# Antibody Fv variants against ribosomal protein L30

The target was 50S ribosomal protein L30 from a Candidatus Woesearchaeota archaeon.

Target sequence: MMAKKITKDVSAEIKGLLKEGKLVIGTSSVLKGLRSGRISRVFVSSNCPADVKEDIDNYSKLAGAEIVQLKYPNEELGDMCKKPFSISVLGVSKE

Starting Fv, numbered sequentially along each chain: VH: QVQLVQSGAEVKKPGSSVKVSCKASGGTFNRGIIHWVRQAPGQGLEWIGRIILSSGTTNYNQKFKGRATITADKSTSTAYMELSSLRSEDTAVYYCARRQFSFEVGLEYWGQGTLVTVSS VL: QIQLTQSPSSLSASVGDRVTITCSASSSLDYIYWYQQKPGKAPKAWIYYDDILESGVPSRFSGSGSGTDYTLTISSLQPEDFATYYCQQKSSIPNTFGGGTKVEIK

This is the structural model for those sequences.
Amino acid sequence: MMAKKITKDVSAEIKGLLKEGKLVIGTSSVLKGLRSGRISRVFVSSNCPADVKEDIDNYSKLAGAEIVQLKYPNEELGDMCKKPFSISVLGVSKE
Amino acid sequence: QVQLVQSGAEVKKPGSSVKVSCKASGGTFNRGIIHWVRQAPGQGLEWIGRIILSSGTTNYNQKFKGRATITADKSTSTAYMELSSLRSEDTAVYYCARRQFSFEVGLEYWGQGTLVTVSS
Amino acid sequence: QIQLTQSPSSLSASVGDRVTITCSASSSLDYIYWYQQKPGKAPKAWIYYDDILESGVPSRFSGSGSGTDYTLTISSLQPEDFATYYCQQKSSIPNTFGGGTKVEIK
């Protein structure tokens, strides 16, 4: 069992990444970033569609990116990111 | 090479059942999702349901609730879709599809289709 | 159930034309898929997650849109592009397809 590094509440971390411009929003953008090696971590909503989760799992494994399974539904992630739409997948840019 | 090979065409009477098979080759069968889709002659595509291979979890279009059953046999790398209480409007080509990761690329594969004709 | 409405249902176009197909959803989507189907053949995945081209799809194809409104565009139509195109949503159960857009040679 791998220990997770705990720096802050996950909600606060996501909001901080958004403010810093390091948050990649949405399934298409995250997948593109994973395929190009530009993403280090992926956040996945609790209700992420199974087909999306399968693709994210496979491309994250190939990219060596960490997957963080959230307990927040995609509606709540949309609200956190101040978007008028639901968000199933978020990525952290390596810069 | 990844392939999905489906069972042959069938002619059925109203009220009977059909079980269509979809055999996977050239890839793993312990993970992934198999979708079932049909297309009536001259019509569009209609989603029937899916099975998540790792857990066996199934989800169905409510239109087919109680009539459709999707299963998989990992030992033969084969998925099945059974449709009961057949009606003439169930006449269609039935397809299986899955996304498979090989050579670091995800590709979506479709079976060749199985024509099911329901006539009296 | 989310309904997808494709427009037009059919169109006639000449080689070299720019073609745009629309797909409108009854409620907001996270993403959409596009399929190409030729008569007597299974559908082929064409564009996934709005704008990512499947392997082997020519660069003259593009996808765009968000929320409820999505488009597939062919910048310069080629003879091999005459087919029926379907959009699909996989965000909610049941998964649903648009009614299709048949692209025919003029």

All structures were modeled, so every effect on binding is a prediction rather than a measurement.

## The light-chain loops and CDR-H3

The first trial combined two light-chain swaps, D30S/Y49G, and computed binding went down sharply. In the starting design, light-chain D30 in CDR-L1 hydrogen-bonded to target S88. Light-chain Y49 in CDR-L2 lay against the target's helical residues T27, S28, L31, V52 and D55, with a hydrogen bond to D55 and a backbone hydrogen bond to S28. The variant could not be placed reliably on the target, and this trial alone could not separate the effects of the two swaps. The starting design remained the current lead.

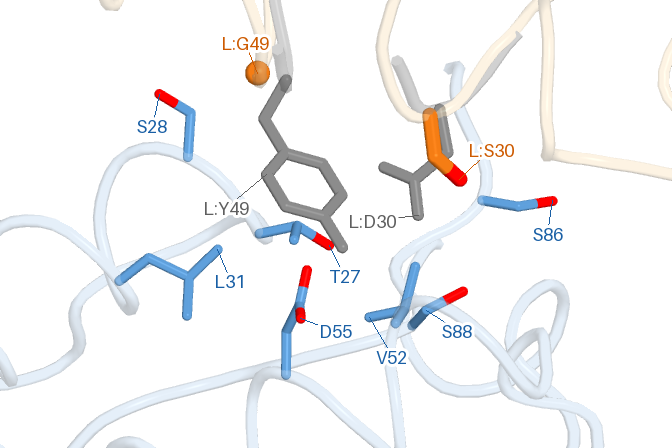
Light-chain D30S/Y49G is overlaid on the earlier pose, with old side chains in gray, new ones in orange and target T27, S28, L31, V52, D55, S86 and S88 in blue. Dashes in these pictures mark polar contacts in a single prediction; the text follows the consensus of the predictions, so the two can differ.

Heavy-chain F101N, in CDR-H3, left predicted affinity about the same. The phenylalanine had rested against target D55, N58 and Y59, whereas the smaller, polar asparagine only grazed N58. Elsewhere in the loop, heavy-chain F103 settled against target L62 and heavy-chain V105 against target R35, which may have made up for the lost ring. The swap was not kept.

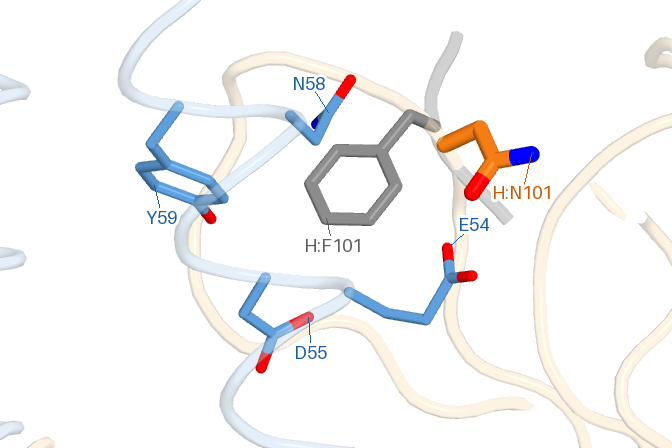
Heavy-chain F101N is shown beside target E54, D55, N58 and Y59.

With light-chain Y49D, predicted affinity was far lower. No dependable model of the complex emerged, so the explanation rested on the old contacts. Aspartate was probably too short and polar to cover target L31 and V52 as the ring had, and it would have brought a negative charge close to target D55.

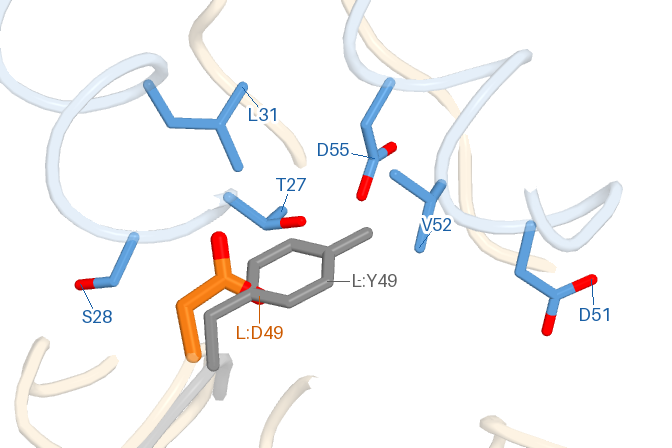
Light-chain Y49D is superimposed on the earlier pose among target T27, S28, L31, D51, V52 and D55.

The next trial made light-chain Y49G alone, and computed binding fell steeply. Again the binding geometry was uncertain. Glycine offered no side chain to fill the space between the target helices or to bond with target D55. This swap was therefore enough to cause a large predicted loss without light-chain D30S, whose own effect stayed unknown.

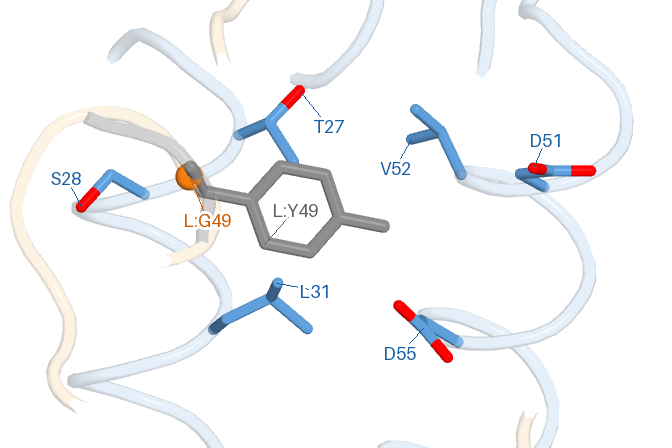
Light-chain Y49G is laid over the earlier pose, with target T27, S28, L31, D51, V52 and D55.

Light-chain D30E raised computed binding. Like the aspartate, the glutamate hydrogen-bonded to S88 in a target loop, but it also bonded to that residue's backbone. The charge was unchanged, so the extra methylene probably helped by giving the carboxylate more reach. Farther away, heavy-chain R99 gained a hydrogen bond to target Y59, and light-chain I52 came into contact with target L31. This variant became the current lead.

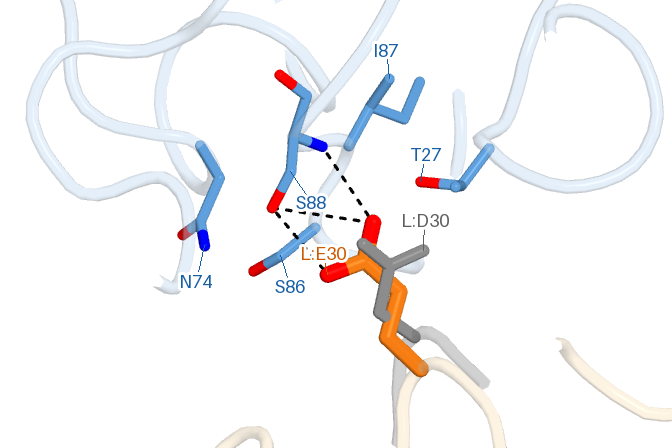
Light-chain D30E appears with target T27, N74, S86, I87 and S88.

## The heavy-chain loops

Heavy-chain R99Y, in CDR-H3, gave a much lower predicted affinity than the current lead. The arginine had lain against target D55, formed a salt bridge with it and hydrogen-bonded to target Y59. The variant had no trustworthy pose from which to read new contacts. Tyrosine could not have supplied the positive charge for that salt bridge, and its rigid ring may have fitted poorly where a flexible side chain had been.

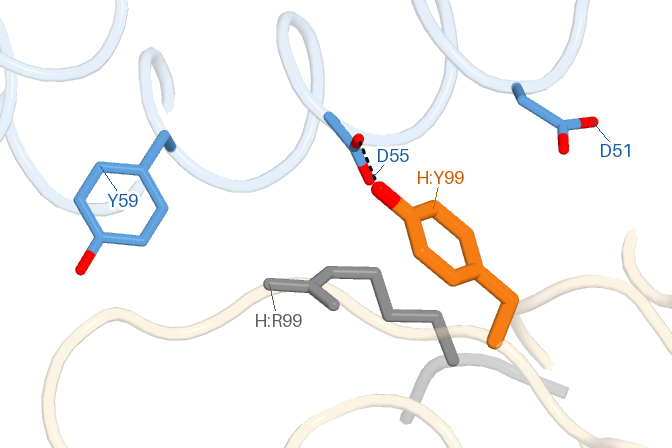
Heavy-chain R99Y is drawn with target D51, D55 and Y59.

In CDR-H1, heavy-chain I33K sent computed binding far down. In the current lead, the isoleucine sat against target A50, D51 and E54 and had a backbone hydrogen bond to E54. Lysine might have seemed a good partner for those acidic residues, yet the variant found no well-defined position on the target. A plausible reading was that the site needed compact, branched packing more than another charge.

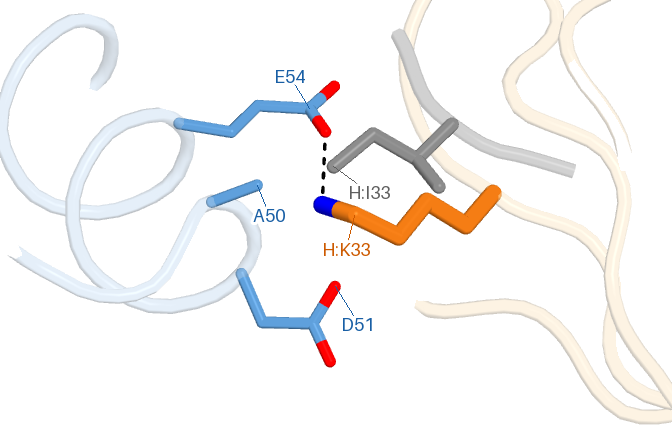
Heavy-chain I33K is shown near target A50, D51 and E54.

The heavy-chain pair R31S/L107K came next, and predicted affinity was higher. Heavy-chain R31 in CDR-H1 had formed a salt bridge with target D57, while the serine made no lasting contact. Heavy-chain position 107 in CDR-H3 had no stable contact with the target as either leucine or lysine. The contacts did not explain the gain, and neither swap was tested alone. Both were carried into the current lead, alongside light-chain D30E.

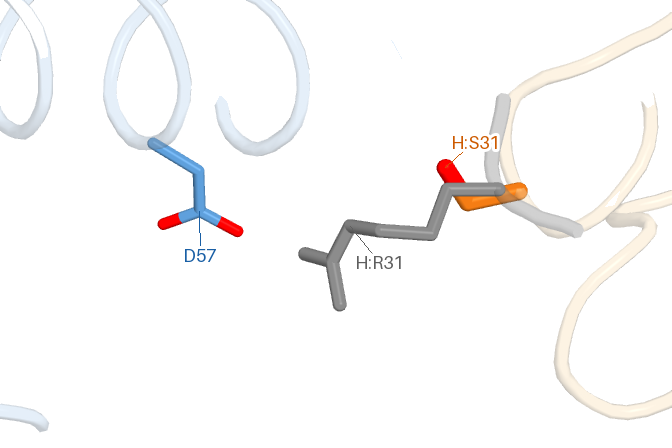
Heavy-chain R31S is pictured with target D57.

## CDR-L2 and CDR-H2

Light-chain D51W, in CDR-L2, lowered computed binding. The aspartate had hydrogen-bonded to target S28 and formed a salt bridge with target K32. Tryptophan kept a hydrogen bond to S28 and leaned on both residues, but the charge pair was gone, as was the contact between light-chain I52 and target L31. The added bulk apparently did not repay those losses, and the aspartate stayed.

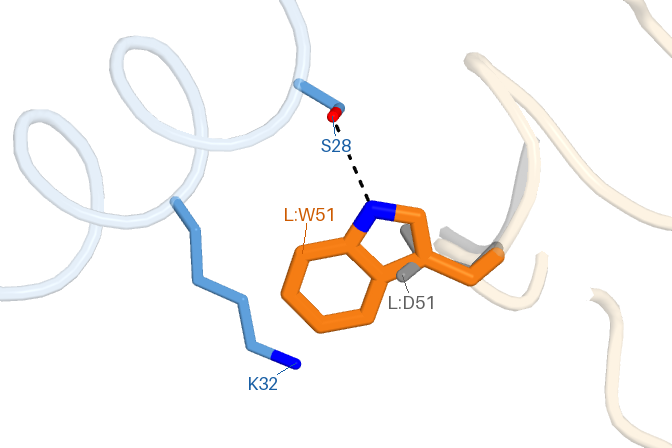
Light-chain D51W appears beside target S28 and K32.

After light-chain Y49Q, predicted affinity was much lower, and the complex could not be modeled with confidence. Glutamine was uncharged and could in principle have hydrogen-bonded to target D55, as the tyrosine did. The result suggested that a polar group was not enough without a broad ring to lie against target T27, S28, L31 and V52.

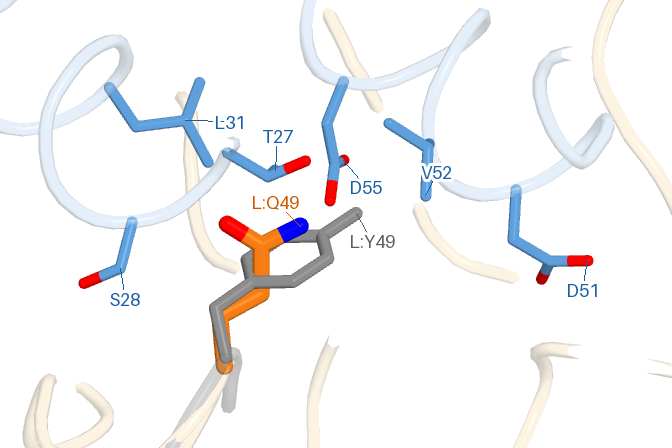
Light-chain Y49Q is placed on the earlier pose amid target T27, S28, L31, D51, V52 and D55.

Heavy-chain I52A, in CDR-H2, brought computed binding down. The isoleucine had only brushed target A50, and alanine made no persistent contact. So light a touch was a thin explanation for the loss. The larger side chain may also have supported the shape of its loop, though the contacts did not show this.

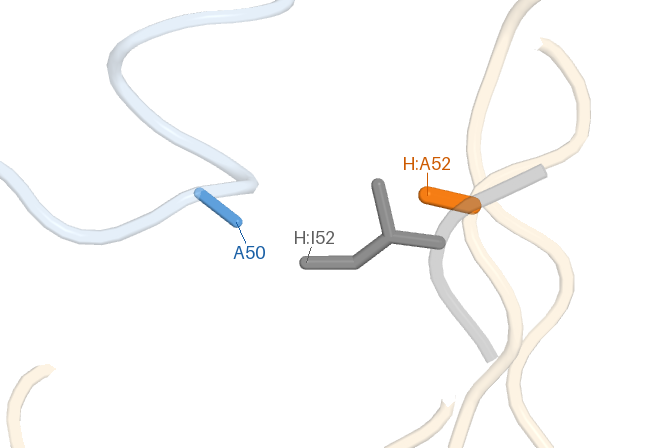
Heavy-chain I52A is drawn with target A50.

With light-chain D50T, in CDR-L2, computed binding went up. Neither residue contacted the target consistently, and light-chain I52 lost its packing against target L31, so the contacts offered no reason for the improvement. The position lay between light-chain Y49 and D51, and removing a charge or adding a branched side chain may have helped to position those neighbors. The swap joined the current lead.

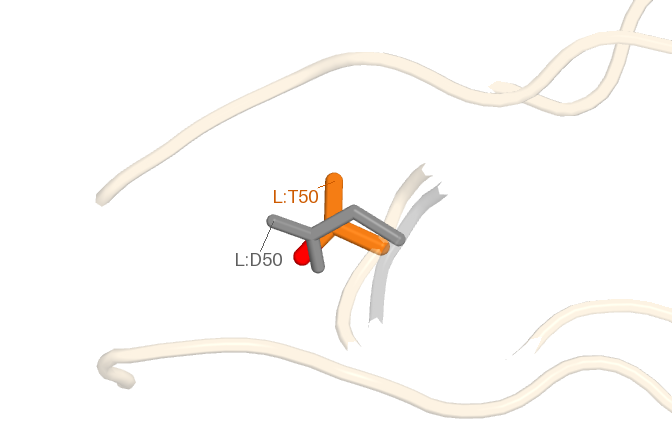
Light-chain D50T is shown with no target residue near enough to draw.

Light-chain Y49M made predicted affinity far lower. Methionine preserved the packing against target T27, L31 and V52, but lost the tyrosine's contacts with target S28 and D55, including the hydrogen bond to D55. The light-chain framework residue Y48 picked up contacts with target L31 and D55, including a hydrogen bond to the latter, while heavy-chain R99 stopped packing against D55. Together with the glycine, aspartate and glutamine trials, this implied that the site favored both the broad ring and the polar tip of tyrosine.

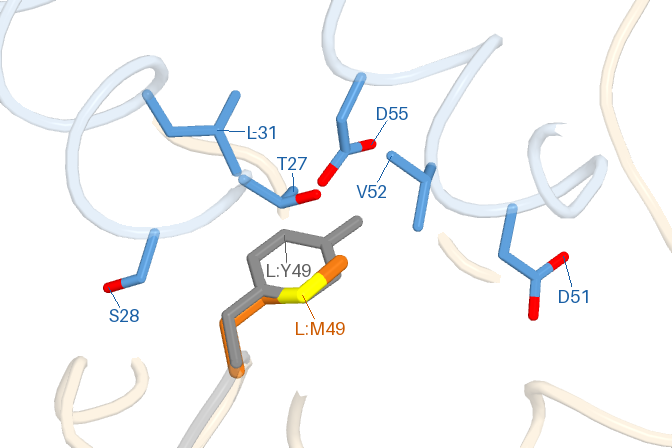
Light-chain Y49M is seen among target T27, S28, L31, D51, V52 and D55.

## CDR-L1 and CDR-H3

Light-chain Y31M, in CDR-L1, made no appreciable difference to computed binding. The tyrosine had touched target T27 and V52, and methionine retained only the V52 contact. Unlike light-chain position 49, this site seemed to be served adequately by a flexible hydrophobic side chain. The current lead kept its tyrosine.

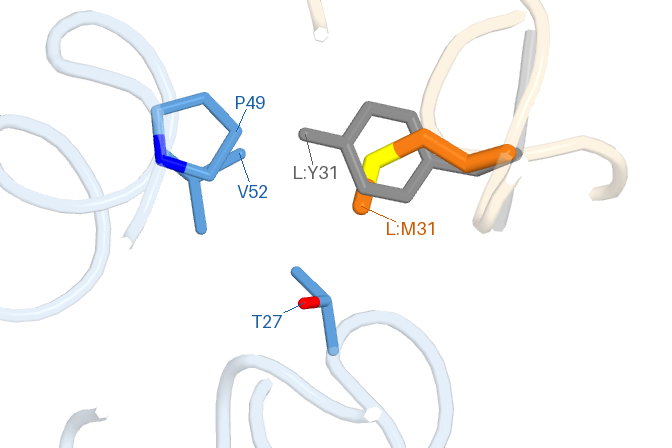
Light-chain Y31M is shown with target T27, P49 and V52.

For heavy-chain V105D, in CDR-H3, predicted affinity was essentially unchanged. Valine had made only glancing contact with target R35 and Y59, whereas aspartate formed a salt bridge with R35 and a hydrogen bond to Y59. Meanwhile, heavy-chain R99 lost its packing against target D55. That loss, or the cost of stripping water from a carboxylate, may have canceled the benefit of the new bonds. The swap was not carried forward.

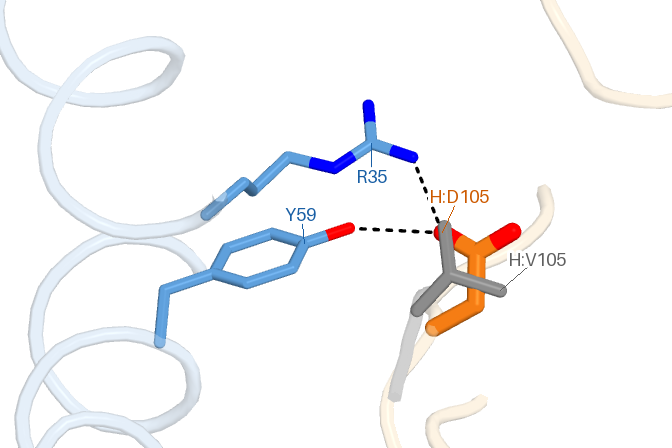
Heavy-chain V105D appears next to target R35 and Y59.

## The whole interface

The best design of the series carried heavy-chain R31S/L107K and light-chain D30E/D50T. Its predicted affinity was far higher than that of the starting design, and its interface was modeled with confidence.

Final sequence: VH: QVQLVQSGAEVKKPGSSVKVSCKASGGTFNSGIIHWVRQAPGQGLEWIGRIILSSGTTNYNQKFKGRATITADKSTSTAYMELSSLRSEDTAVYYCARRQFSFEVGKEYWGQGTLVTVSS VL: QIQLTQSPSSLSASVGDRVTITCSASSSLEYIYWYQQKPGKAPKAWIYYTDILESGVPSRFSGSGSGTDYTLTISSLQPEDFATYYCQQKSSIPNTFGGGTKVEIK

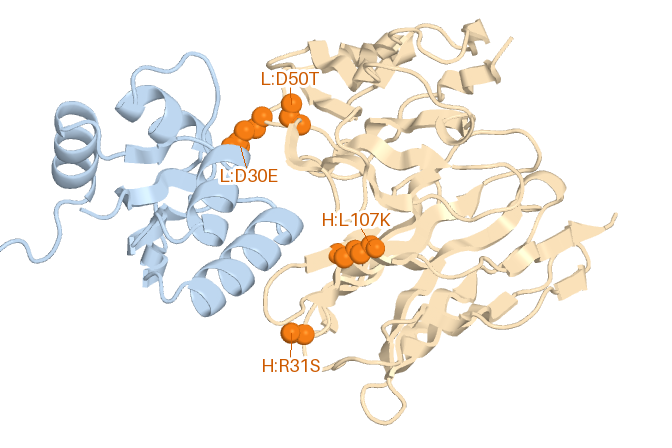
The whole final complex is shown with the target in pale blue, the binder in pale orange and the side chains that differ from the start as orange spheres.

The predictions favored a tyrosine at light-chain position 49, lying across target T27, S28, L31 and V52 and bonding to D55. They also strongly favored arginine at heavy-chain position 99, paired with target D55, and a compact hydrophobic isoleucine at heavy-chain position 33, against target A50, D51 and E54. Heavy-chain H35 and R50 and light-chain K90 supplied polar and positive partners for target D51, although no trial varied them.

Around that core, the models preferred glutamate at light-chain position 30 to reach target S88, aspartate at light-chain position 51 to pair with target K32, and isoleucine over alanine at heavy-chain position 52. Light-chain T50 and the heavy-chain S31/K107 pair were favored without any lasting target contact. Heavy-chain positions 101 and 105 and light-chain position 31 each tolerated the one alternative tried.

The changes to avoid, according to the predictions, were replacing light-chain Y49 with a small, polar or purely hydrophobic residue, trading the charge partners of target D55 or K32 for aromatic rings, and putting lysine into the packing site at heavy-chain position 33.